The surface this antibody Fv covers is a patch of helices, loops and short stretches of strand on a pyridoxamine 5'-phosphate oxidase N-terminal domain-containing protein from unclassified Deltaproteobacteria. All structures and outcomes here are predicted by computer, and none is measured.

Target sequence: MLEKMEDIVKANDLCVLATVSGGTPHCSLMSYISDEEGKEIYLISNRQTKKYANLMQNPEVSLLIDTREEEKGQRRIYIKALTVSGKFQTIKDPGKKDFIRSKFLKKHPHLSDFLKDPDAEIFCIKIKSFQLLDGVKDAFYETLE

Starting design: VH: EVQLVESGGGLVQPGGSLRLSCAASEFTFDDNGMSWVRQAPGKGLEWVSVIYSLGYISYADSVKGRFTISRDSSKNTLYLQMNSLRAEDTAVYYCARDDENYFMAYWGQGTLVTVSS VL: DIQMTQPPSPLFASVGDRVTITCRASQSIFLFLAWYQQKPGKAPKLLIYKASFLASGVPSRFSGSGSETEFTLTISSLQPDDFATYYCQQDDDAPETFGQGTKVEIK

Structure prediction before any mutation:
């Protein structure tokens, strides 16, 4: 089951990121990439946004990755929804930033102008746990540690 | 917990070379930076160089081309090869390591380098 | 290179005083600032990271504030152990430069 959840992370490129500050949640639609194992999620945000300010104060996040675009026109029972619990981390290694930026541009080539902004920050979500809803009835849970 | 011990300091003539070592006693590190920071007698802290686990390296302009940072991850040891030494390189040299928040939380006690004829 | 400016040393104070030390960056570093304490003959000790977060084991009388280009370290009630030199450091961009330091001395 864990491998299936990690495969969903690797196979998709769009998520809803939920961040919190002062008990107030905030949701953002985010383009993403993963590492090769599906254990880390990389995102980009302008450092001047509400979501980034939230992350600097509270690194605990939730993400939703689902197959609604892939399953467009299908009955709801075929949609998979993966909830990811994770922790925000900044990336300080400039070599790692450059590597991730190049992989991000390969998957999202139309974001090149966004990535040129000096305030655009690449960051990591380290995955702690998964909840998979497979259709409307089947729920599965896994923890990475 | 990380403990850092520098060695290799000493007296050297201008134009000479020294190799500093920084041994870590224990660790589990991915992506953490290791740095050299120096302090001339009676002066403030000066960042010298950093190396990250994936091999990215950066140097202060004052040492670029003369100093080489390297790391042996199998031995948990950081190195600084200092060539073409000058009097202004006289300082206590500290090694420092980032914690999980990527700030220099771990420092050695330093090793003195004196460049004098 | 990002220049970090601190007030001239020494800063004279008495036990019990509220002490503030400022640090100015030559360009915005957002929240990527650390504060260190150093005593003579000793290595620096991390006090504050991300401008305002207290490092492990640091007394709560220490606090940090600020963003972008202006930052402040505050000691709410100076203790005998707090006579030391304080450095700010930016880690937004290499070289990760330090301020020149501010020495807090007994009045």
């Amino acid at each position: 089951m864990l491998e299936k959840m990690e495969d969903i992370v690797k196979a998709n490129d769009l998520c809803v990121l939920a961040t919190v500050s002062g008990g107030t949640p905030h949701c953002s639609l985010m383009s993403y990439i993963s590492d090769e194992e599906g254990k880390e999620i990389y995102l980009i945000s302008n450092r001047q946004t509400k979501k980034y300010a939230n992350l600097m104060q509270n690194p605990e996040v939730s993400l939703l990755i689902d197959t609604r675009e892939e399953e467009k026109g299908q009955r709801r029972i075929y949609i998979k929804a993966l909830t990811v619990s994770g922790k925000f981390q900044t990336i300080k290694d400039p070599g790692k930033k450059d590597f991730i930026r190049s992989k991000f541009l390969k998957k999202h080539p139309h974001l090149s102008d966004f990535l040129k902004d000096p305030d655009a920050e690449i960051f990591c979500i380290k995955i702690k746990s998964f909840q998979l809803l497979d259709g409307v009835k089947d729920a599965f849970y896994e923890t990475l540690e | 917990e990380v403990q850092l011990v520098e060695s290799g300091g000493g007296l050297v003539q201008p134009g000479g070379s020294l190799r500093l070592s920084c041994a870590a006693s224990e660790f589990t590190f991915d992506d953490n930076g290791m740095s050299w920071v120096r302090q001339a007698p009676g002066k403030g802290l000066e960042w010298v160089s950093v190396i990250y686990s994936l091999g990215y390296i950066s140097y202060a302009d004052s040492v670029k081309g003369r100093f080489t940072i390297s790391r042996d991850s199998s031995k948990n040891t950081l190195y600084l090869q200092m060539n073409s030494l000058r009097a202004e390189d006289t300082a206590v040299y500290y090694c420092a390591r980032d914690d999980e928040n990527y700030f220099m939380a771990y420092w050695g006690q330093g090793t003195l380098v004196t460049v004098s004829s | 290179d990002i220049q970090m400016t601190q007030p001239p040393s020494p800063l004279f104070a008495s036990v019990g005083d509220r002490v503030t030390i400022t640090c100015r960056a030559s360009q915005s570093i957002f929240l990527f600032l650390a504060w260190y304490q150093q005593k003579p003959g000793k290595a620096p000790k991390l006090l504050i990271y991300k401008a305002s977060f207290l490092a492990s084991g640091v007394p709560s009388r220490f606090s940090g504030s600020g963003s972008e280009t202006e930052f402040t370290l505050t000691i709410s009630s100076l203790q005998p152990d707090d006579f030391a030199t304080y450095y700010c450091q930016q880690d937004d961009d290499a070289p990760e430069t330090f301020g020149q330091g501010t020495k807090v001395e007994i009045k």

Numbering is sequential along each chain. Binder residues are marked VH or VL, and unmarked residues belong to the target. Each design is built from and compared with the parent sequence, the best one so far.

How does the starting design respond to VH Y52R + VL L31Y?

It suffers a large predicted loss. VH Tyr52 rests against Lys92, Asp93 and Pro94, and VL Leu31 against Met56, but the new design cannot be placed reliably. Arginine may be repelled by Lys92, though either replacement could be responsible.

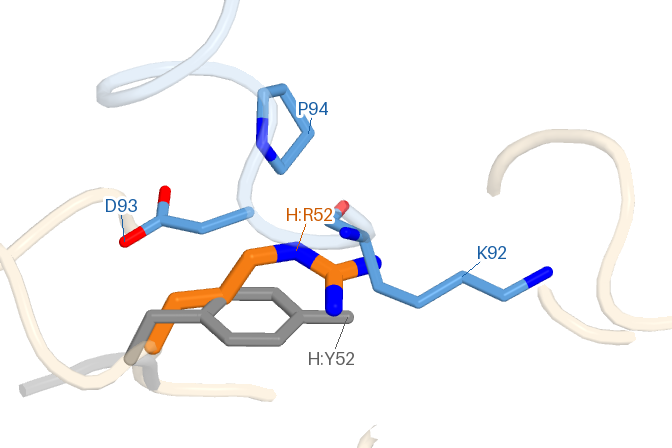
VH Y52R overlaid on the parent's pose near target Lys92, Asp93 and Pro94, with the old side chain gray, the new one orange and target residues blue. Throughout, dashed lines are the polar contacts of just the one model drawn; the text counts only contacts that most of the models share.

What comes of VH Y56G + VL F32S?

The design is far inferior by the score. The replacements remove a VH ring that covers Pro94 and a VL ring that covers Met56 and Lys92, which may explain why no dependable binding arrangement emerges.

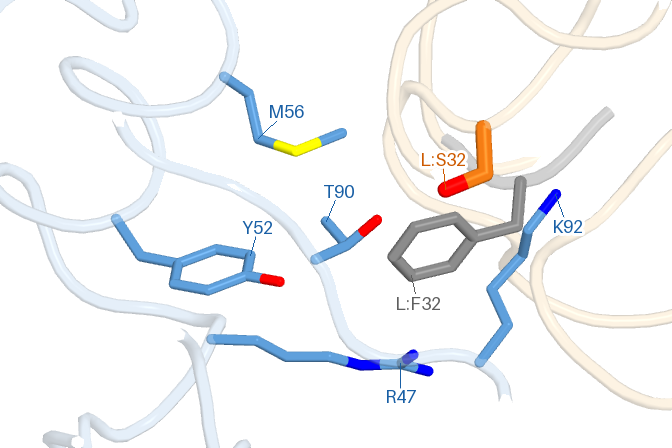
VL F32S with target Arg47, Tyr52, Met56, Thr90 and Lys92.

How does VH Y102H + VL F30R fare?

The predicted loss is large. In the parent sequence, VH Tyr102 lies against Lys92, and VL Phe30 against Arg47, Tyr52 and Met56. The new complex is uncertain, so repulsion between VL Arg30 and target Arg47 is only a possibility.

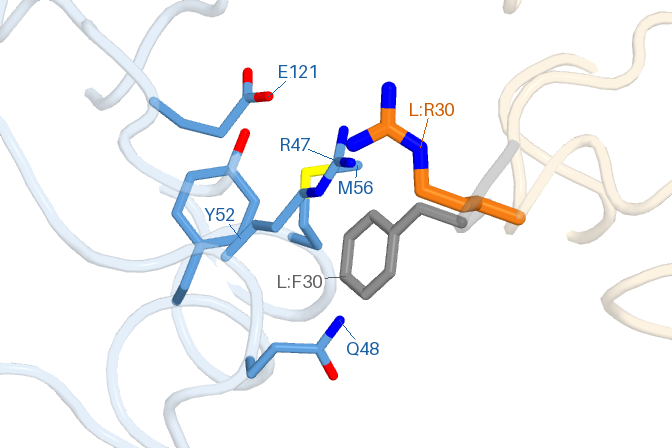
VL F30R near target Arg47, Tyr52 and Met56.

What does VH Y102N do?

It brings a large predicted gain and becomes the parent sequence. The tyrosine simply leans on Lys92. Asparagine keeps that contact and hydrogen-bonds to the side chain and backbone of Thr90, while its own backbone bonds to Lys92. VL Glu96 also comes up against Lys92. A small amide seems to suit the polar groups of this target loop.

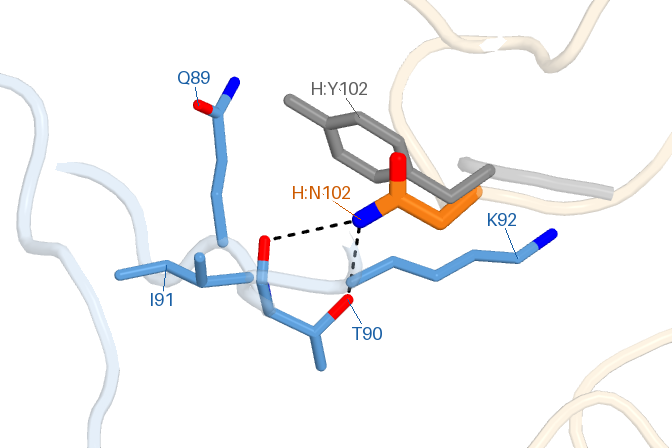
VH Y102N beside target Gln89, Thr90, Ile91 and Lys92.

Where does VL L31F + VL F53W stand?

By the score, it is far inferior. VL Phe31 retains the leucine's contact with Met56. VL Trp53 still meets Gln57, and adds Pro59 and a hydrogen bond to the Met56 backbone. However, VL Lys50 loses its own bond to that backbone, VL Phe32 leaves Arg47, and VL Glu96 no longer presses on Lys92. The extra bulk may displace useful neighbours.

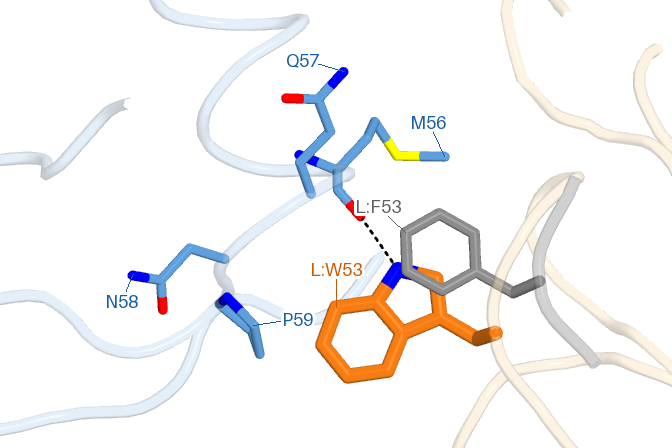
VL F53W with target Met56, Gln57, Asn58 and Pro59.

What follows from VL F30M + VL D91N?

The result is a predicted loss. VL Met30 reaches Arg47 and Tyr52 but misses Met56, and VL Asn91 only grazes Lys92, where the aspartate forms a salt bridge. The bridge from VH Glu100 to Lys87 also disappears. Either replacement could contribute.

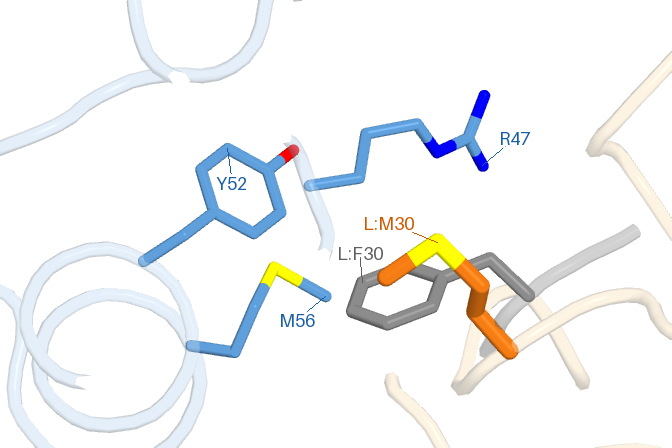
VL F30M among target Arg47, Tyr52 and Met56.

How does VL L31D + VL F32L compare?

It is far inferior by the score. Both original side chains touch Met56, and VL Phe32 also reaches Arg47 and Thr90. The new design has no trustworthy placement, perhaps because a charge and a smaller side chain make a poor cover for the nonpolar methionine.

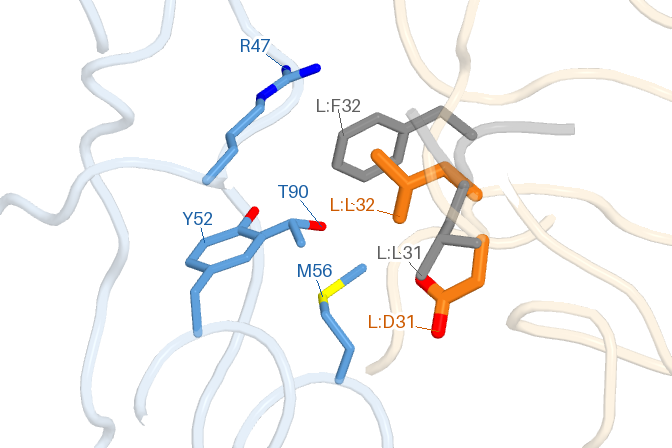
VL L31D + VL F32L with target Arg47, Tyr52, Met56 and Thr90.

What is the effect of VH S53I + VL F32I?

The pair gives a predicted loss. VH position 53 makes no lasting target contact before or after. VL Ile32 merely brushes Met56, whereas phenylalanine spans Arg47, Met56 and Thr90. The missing ring is a plausible cause, though it is not tested alone.

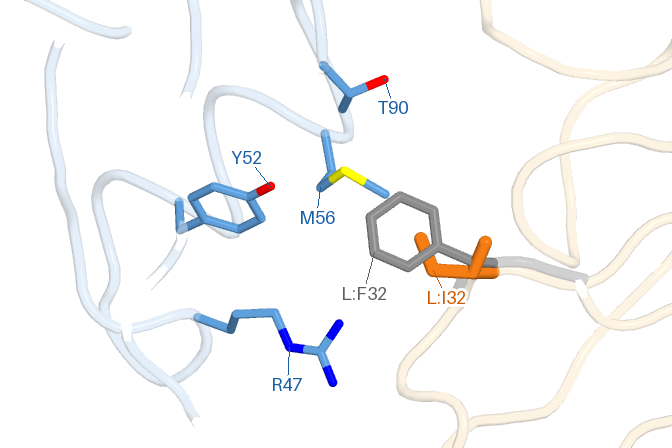
VL F32I near target Arg47, Tyr52, Met56 and Thr90.

What happens with VL F30M alone?

A large predicted loss results. Contact with Met56 again goes, while VL Phe32 slips off Arg47 and VL Lys50 no longer rests on Met56, suggesting that the ring of VL Phe30 helps seat its neighbours. The contacts do not explain why the loss is milder when VL D91N accompanies it.

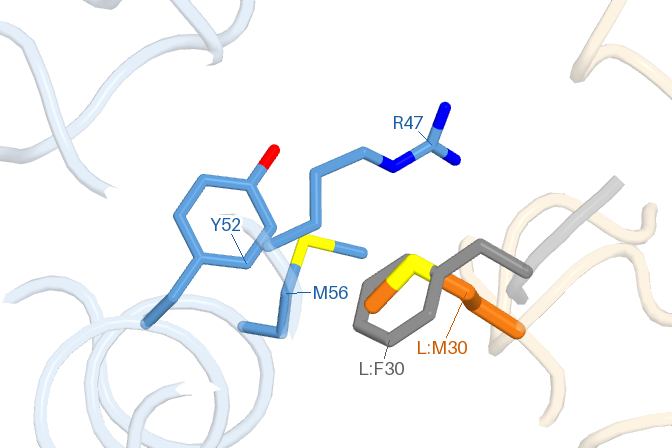
VL F30M beside target Arg47, Tyr52 and Met56.

How does VH Y56I turn out?

The design is far inferior by the score. Tyrosine touches only Pro94, while isoleucine touches Asp93, Pro94 and Gly95, so lost contacts cannot explain it. An aromatic face may simply pair better with the proline ring.

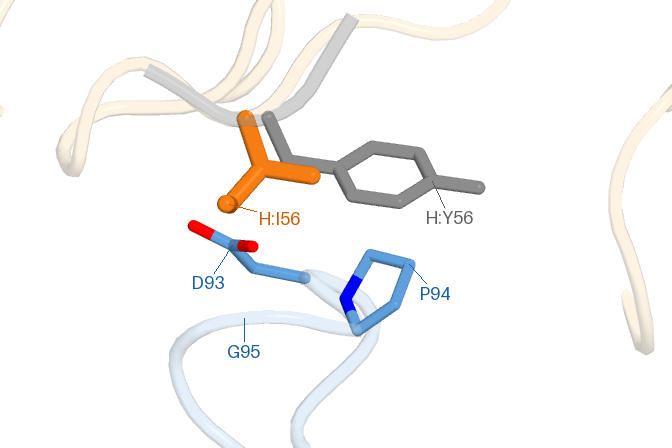
VH Y56I with target Asp93, Pro94 and Gly95.

What does VH N101L + VH N102M yield?

It yields a large predicted loss. VH Asn101 hardly reaches Thr90, but VH Asn102 hydrogen-bonds to Thr90 and Lys92. With both replaced, no convincing fit appears, possibly because nonpolar side chains cannot reproduce the bonds to Thr90.

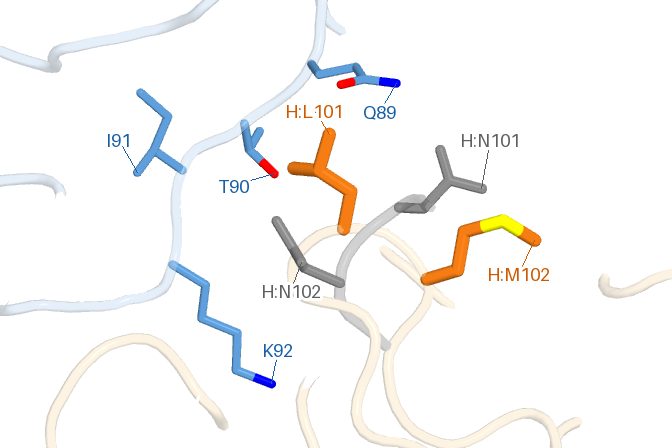
VH N101L + VH N102M overlaid on the parent's pose beside target Gln89, Thr90, Ile91 and Lys92.

Where does VH S53Y + VL F30W lead?

It leads to a large predicted loss. VH Tyr53, like the serine, has no consistent partner on the target. VL Trp30 keeps Arg47 and Met56 but gives up target Tyr52. Elsewhere, VL Phe32 leaves Thr90 and VH Tyr56 picks up Gly95. Tryptophan may be too bulky for the space phenylalanine fills, although the VH replacement could also matter.

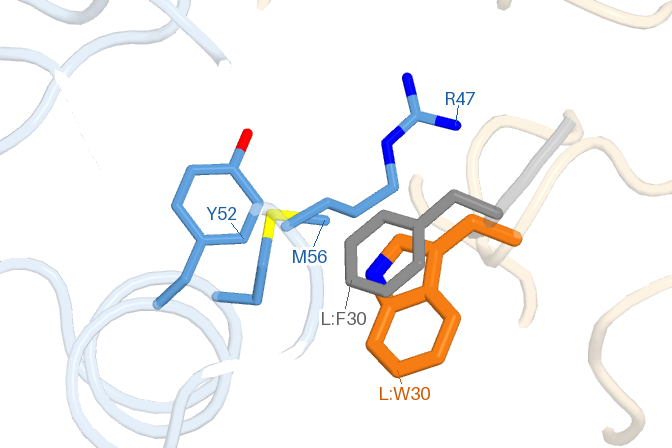
VL F30W with target Arg47, Tyr52 and Met56.

How does the parent sequence take VH Y52R + VH Y56V?

The score marks the design as far inferior. Both tyrosines contact Pro94, and VH Tyr52 also meets Lys92 and Asp93. Without them the binding geometry is unresolved, consistent with this stretch preferring aromatic partners.

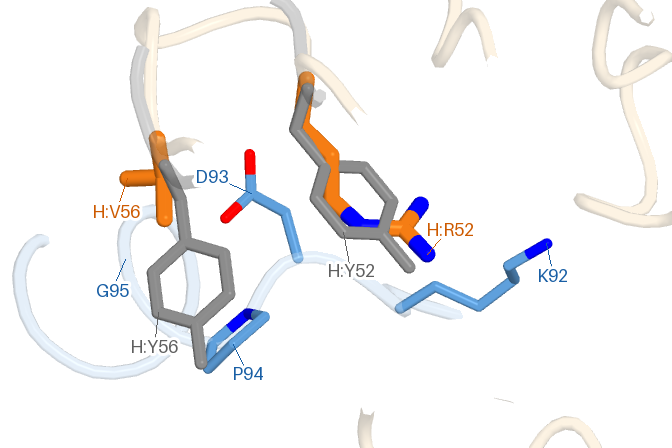
VH Y52R + VH Y56V near target Lys92, Asp93, Pro94 and Gly95.

What comes of VH L54Y + VL D93K?

The design is superior by the score and becomes the parent sequence. VH Leu54 touches only Lys96, whereas tyrosine lies across Gly95, Lys96 and Phe99 and hydrogen-bonds through its backbone to target Asp93. VL position 93 has no persistent contact in either form, but VL Asp92 no longer sits close to the like-charged Glu121, and VL Glu96 stops pressing on Lys92. Wider coverage of the helix and less repulsion could both help, and the two replacements are not tested apart.

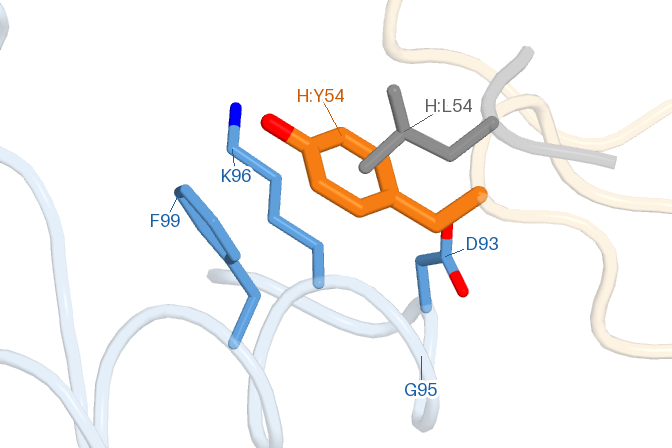
VH L54Y with target Asp93, Gly95, Lys96 and Phe99.

What is the result of VH D98E?

It is about level by the score, and the parent sequence stays. Both acids form a salt bridge with Lys92, so the charge may matter more than the length, though VH Asn102 loses its backbone bond to that lysine.

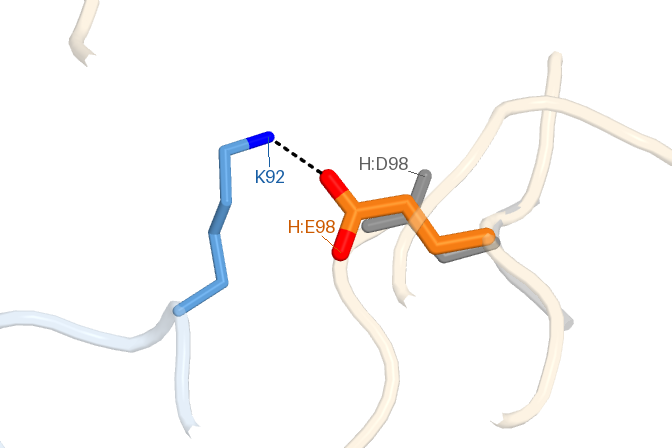
VH D98E beside target Lys92.

How does VH Y56P + VH D99N fare?

It shows a predicted loss. Proline keeps the tyrosine's contact with Pro94, VH position 99 has no stable target contact either way, and the backbone of VH Ser53 gains a hydrogen bond to Asp93. These contacts do not account for the result.

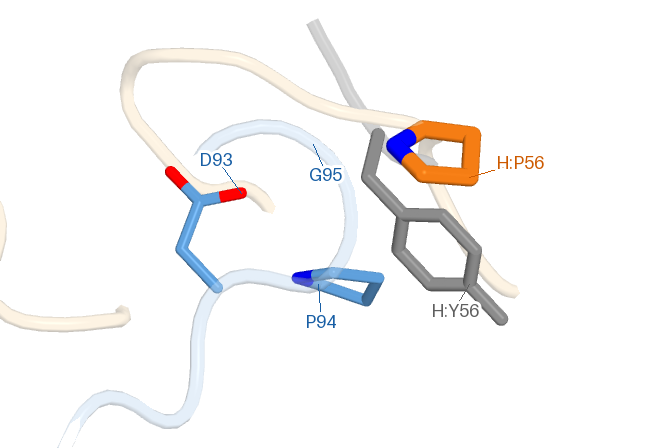
VH Y56P near target Asp93, Pro94 and Gly95.

The best design overall carries VH L54Y + VH Y102N + VL D93K. It is far superior to the start by the score, and its interface is predicted with confidence.

Final design: VH: EVQLVESGGGLVQPGGSLRLSCAASEFTFDDNGMSWVRQAPGKGLEWVSVIYSYGYISYADSVKGRFTISRDSSKNTLYLQMNSLRAEDTAVYYCARDDENNFMAYWGQGTLVTVSS VL: DIQMTQPPSPLFASVGDRVTITCRASQSIFLFLAWYQQKPGKAPKLLIYKASFLASGVPSRFSGSGSETEFTLTISSLQPDDFATYYCQQDDKAPETFGQGTKVEIK

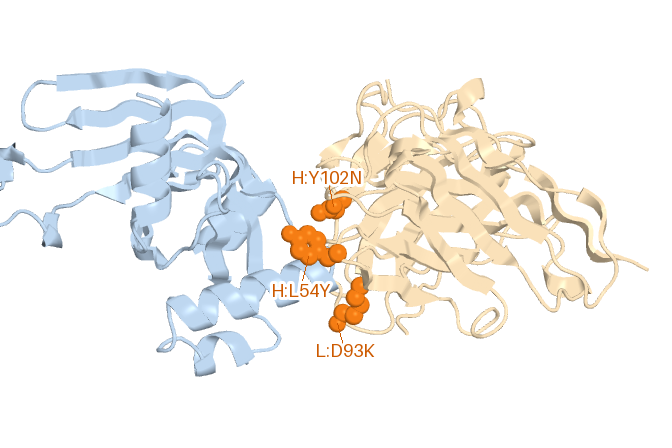
The final complex, with the target pale blue, the binder pale orange and the side chains that differ from the start as orange spheres.

The predictions favor a binder that surrounds target Lys92 with acids, here VH Asp98, VL Asp91 and VL Glu96, and offers Thr90 a small hydrogen-bonding amide at VH 102. Further salt bridges run from VH Asp31 to Lys96 and from VL Asp92 to Arg47. Tyrosines at VH 52 and 56 appear to suit Pro94, and a third at VH 54, favored together with lysine at VL 93, extends along the helix. Around Arg47 and Met56, the preferred side chains are phenylalanines at VL 30 and 32, with leucine between them.

Designs fare worse in the predictions when they trade the rings at VH 52, VH 56, VL 30 or VL 32 for nonaromatic side chains, crowd Met56 and Gln57 with larger rings, or put nonpolar residues at VH 101 and 102. Many of these replacements are tested only in pairs, so the clearest cases are for VH Asn102, VH Tyr56 and VL Phe30.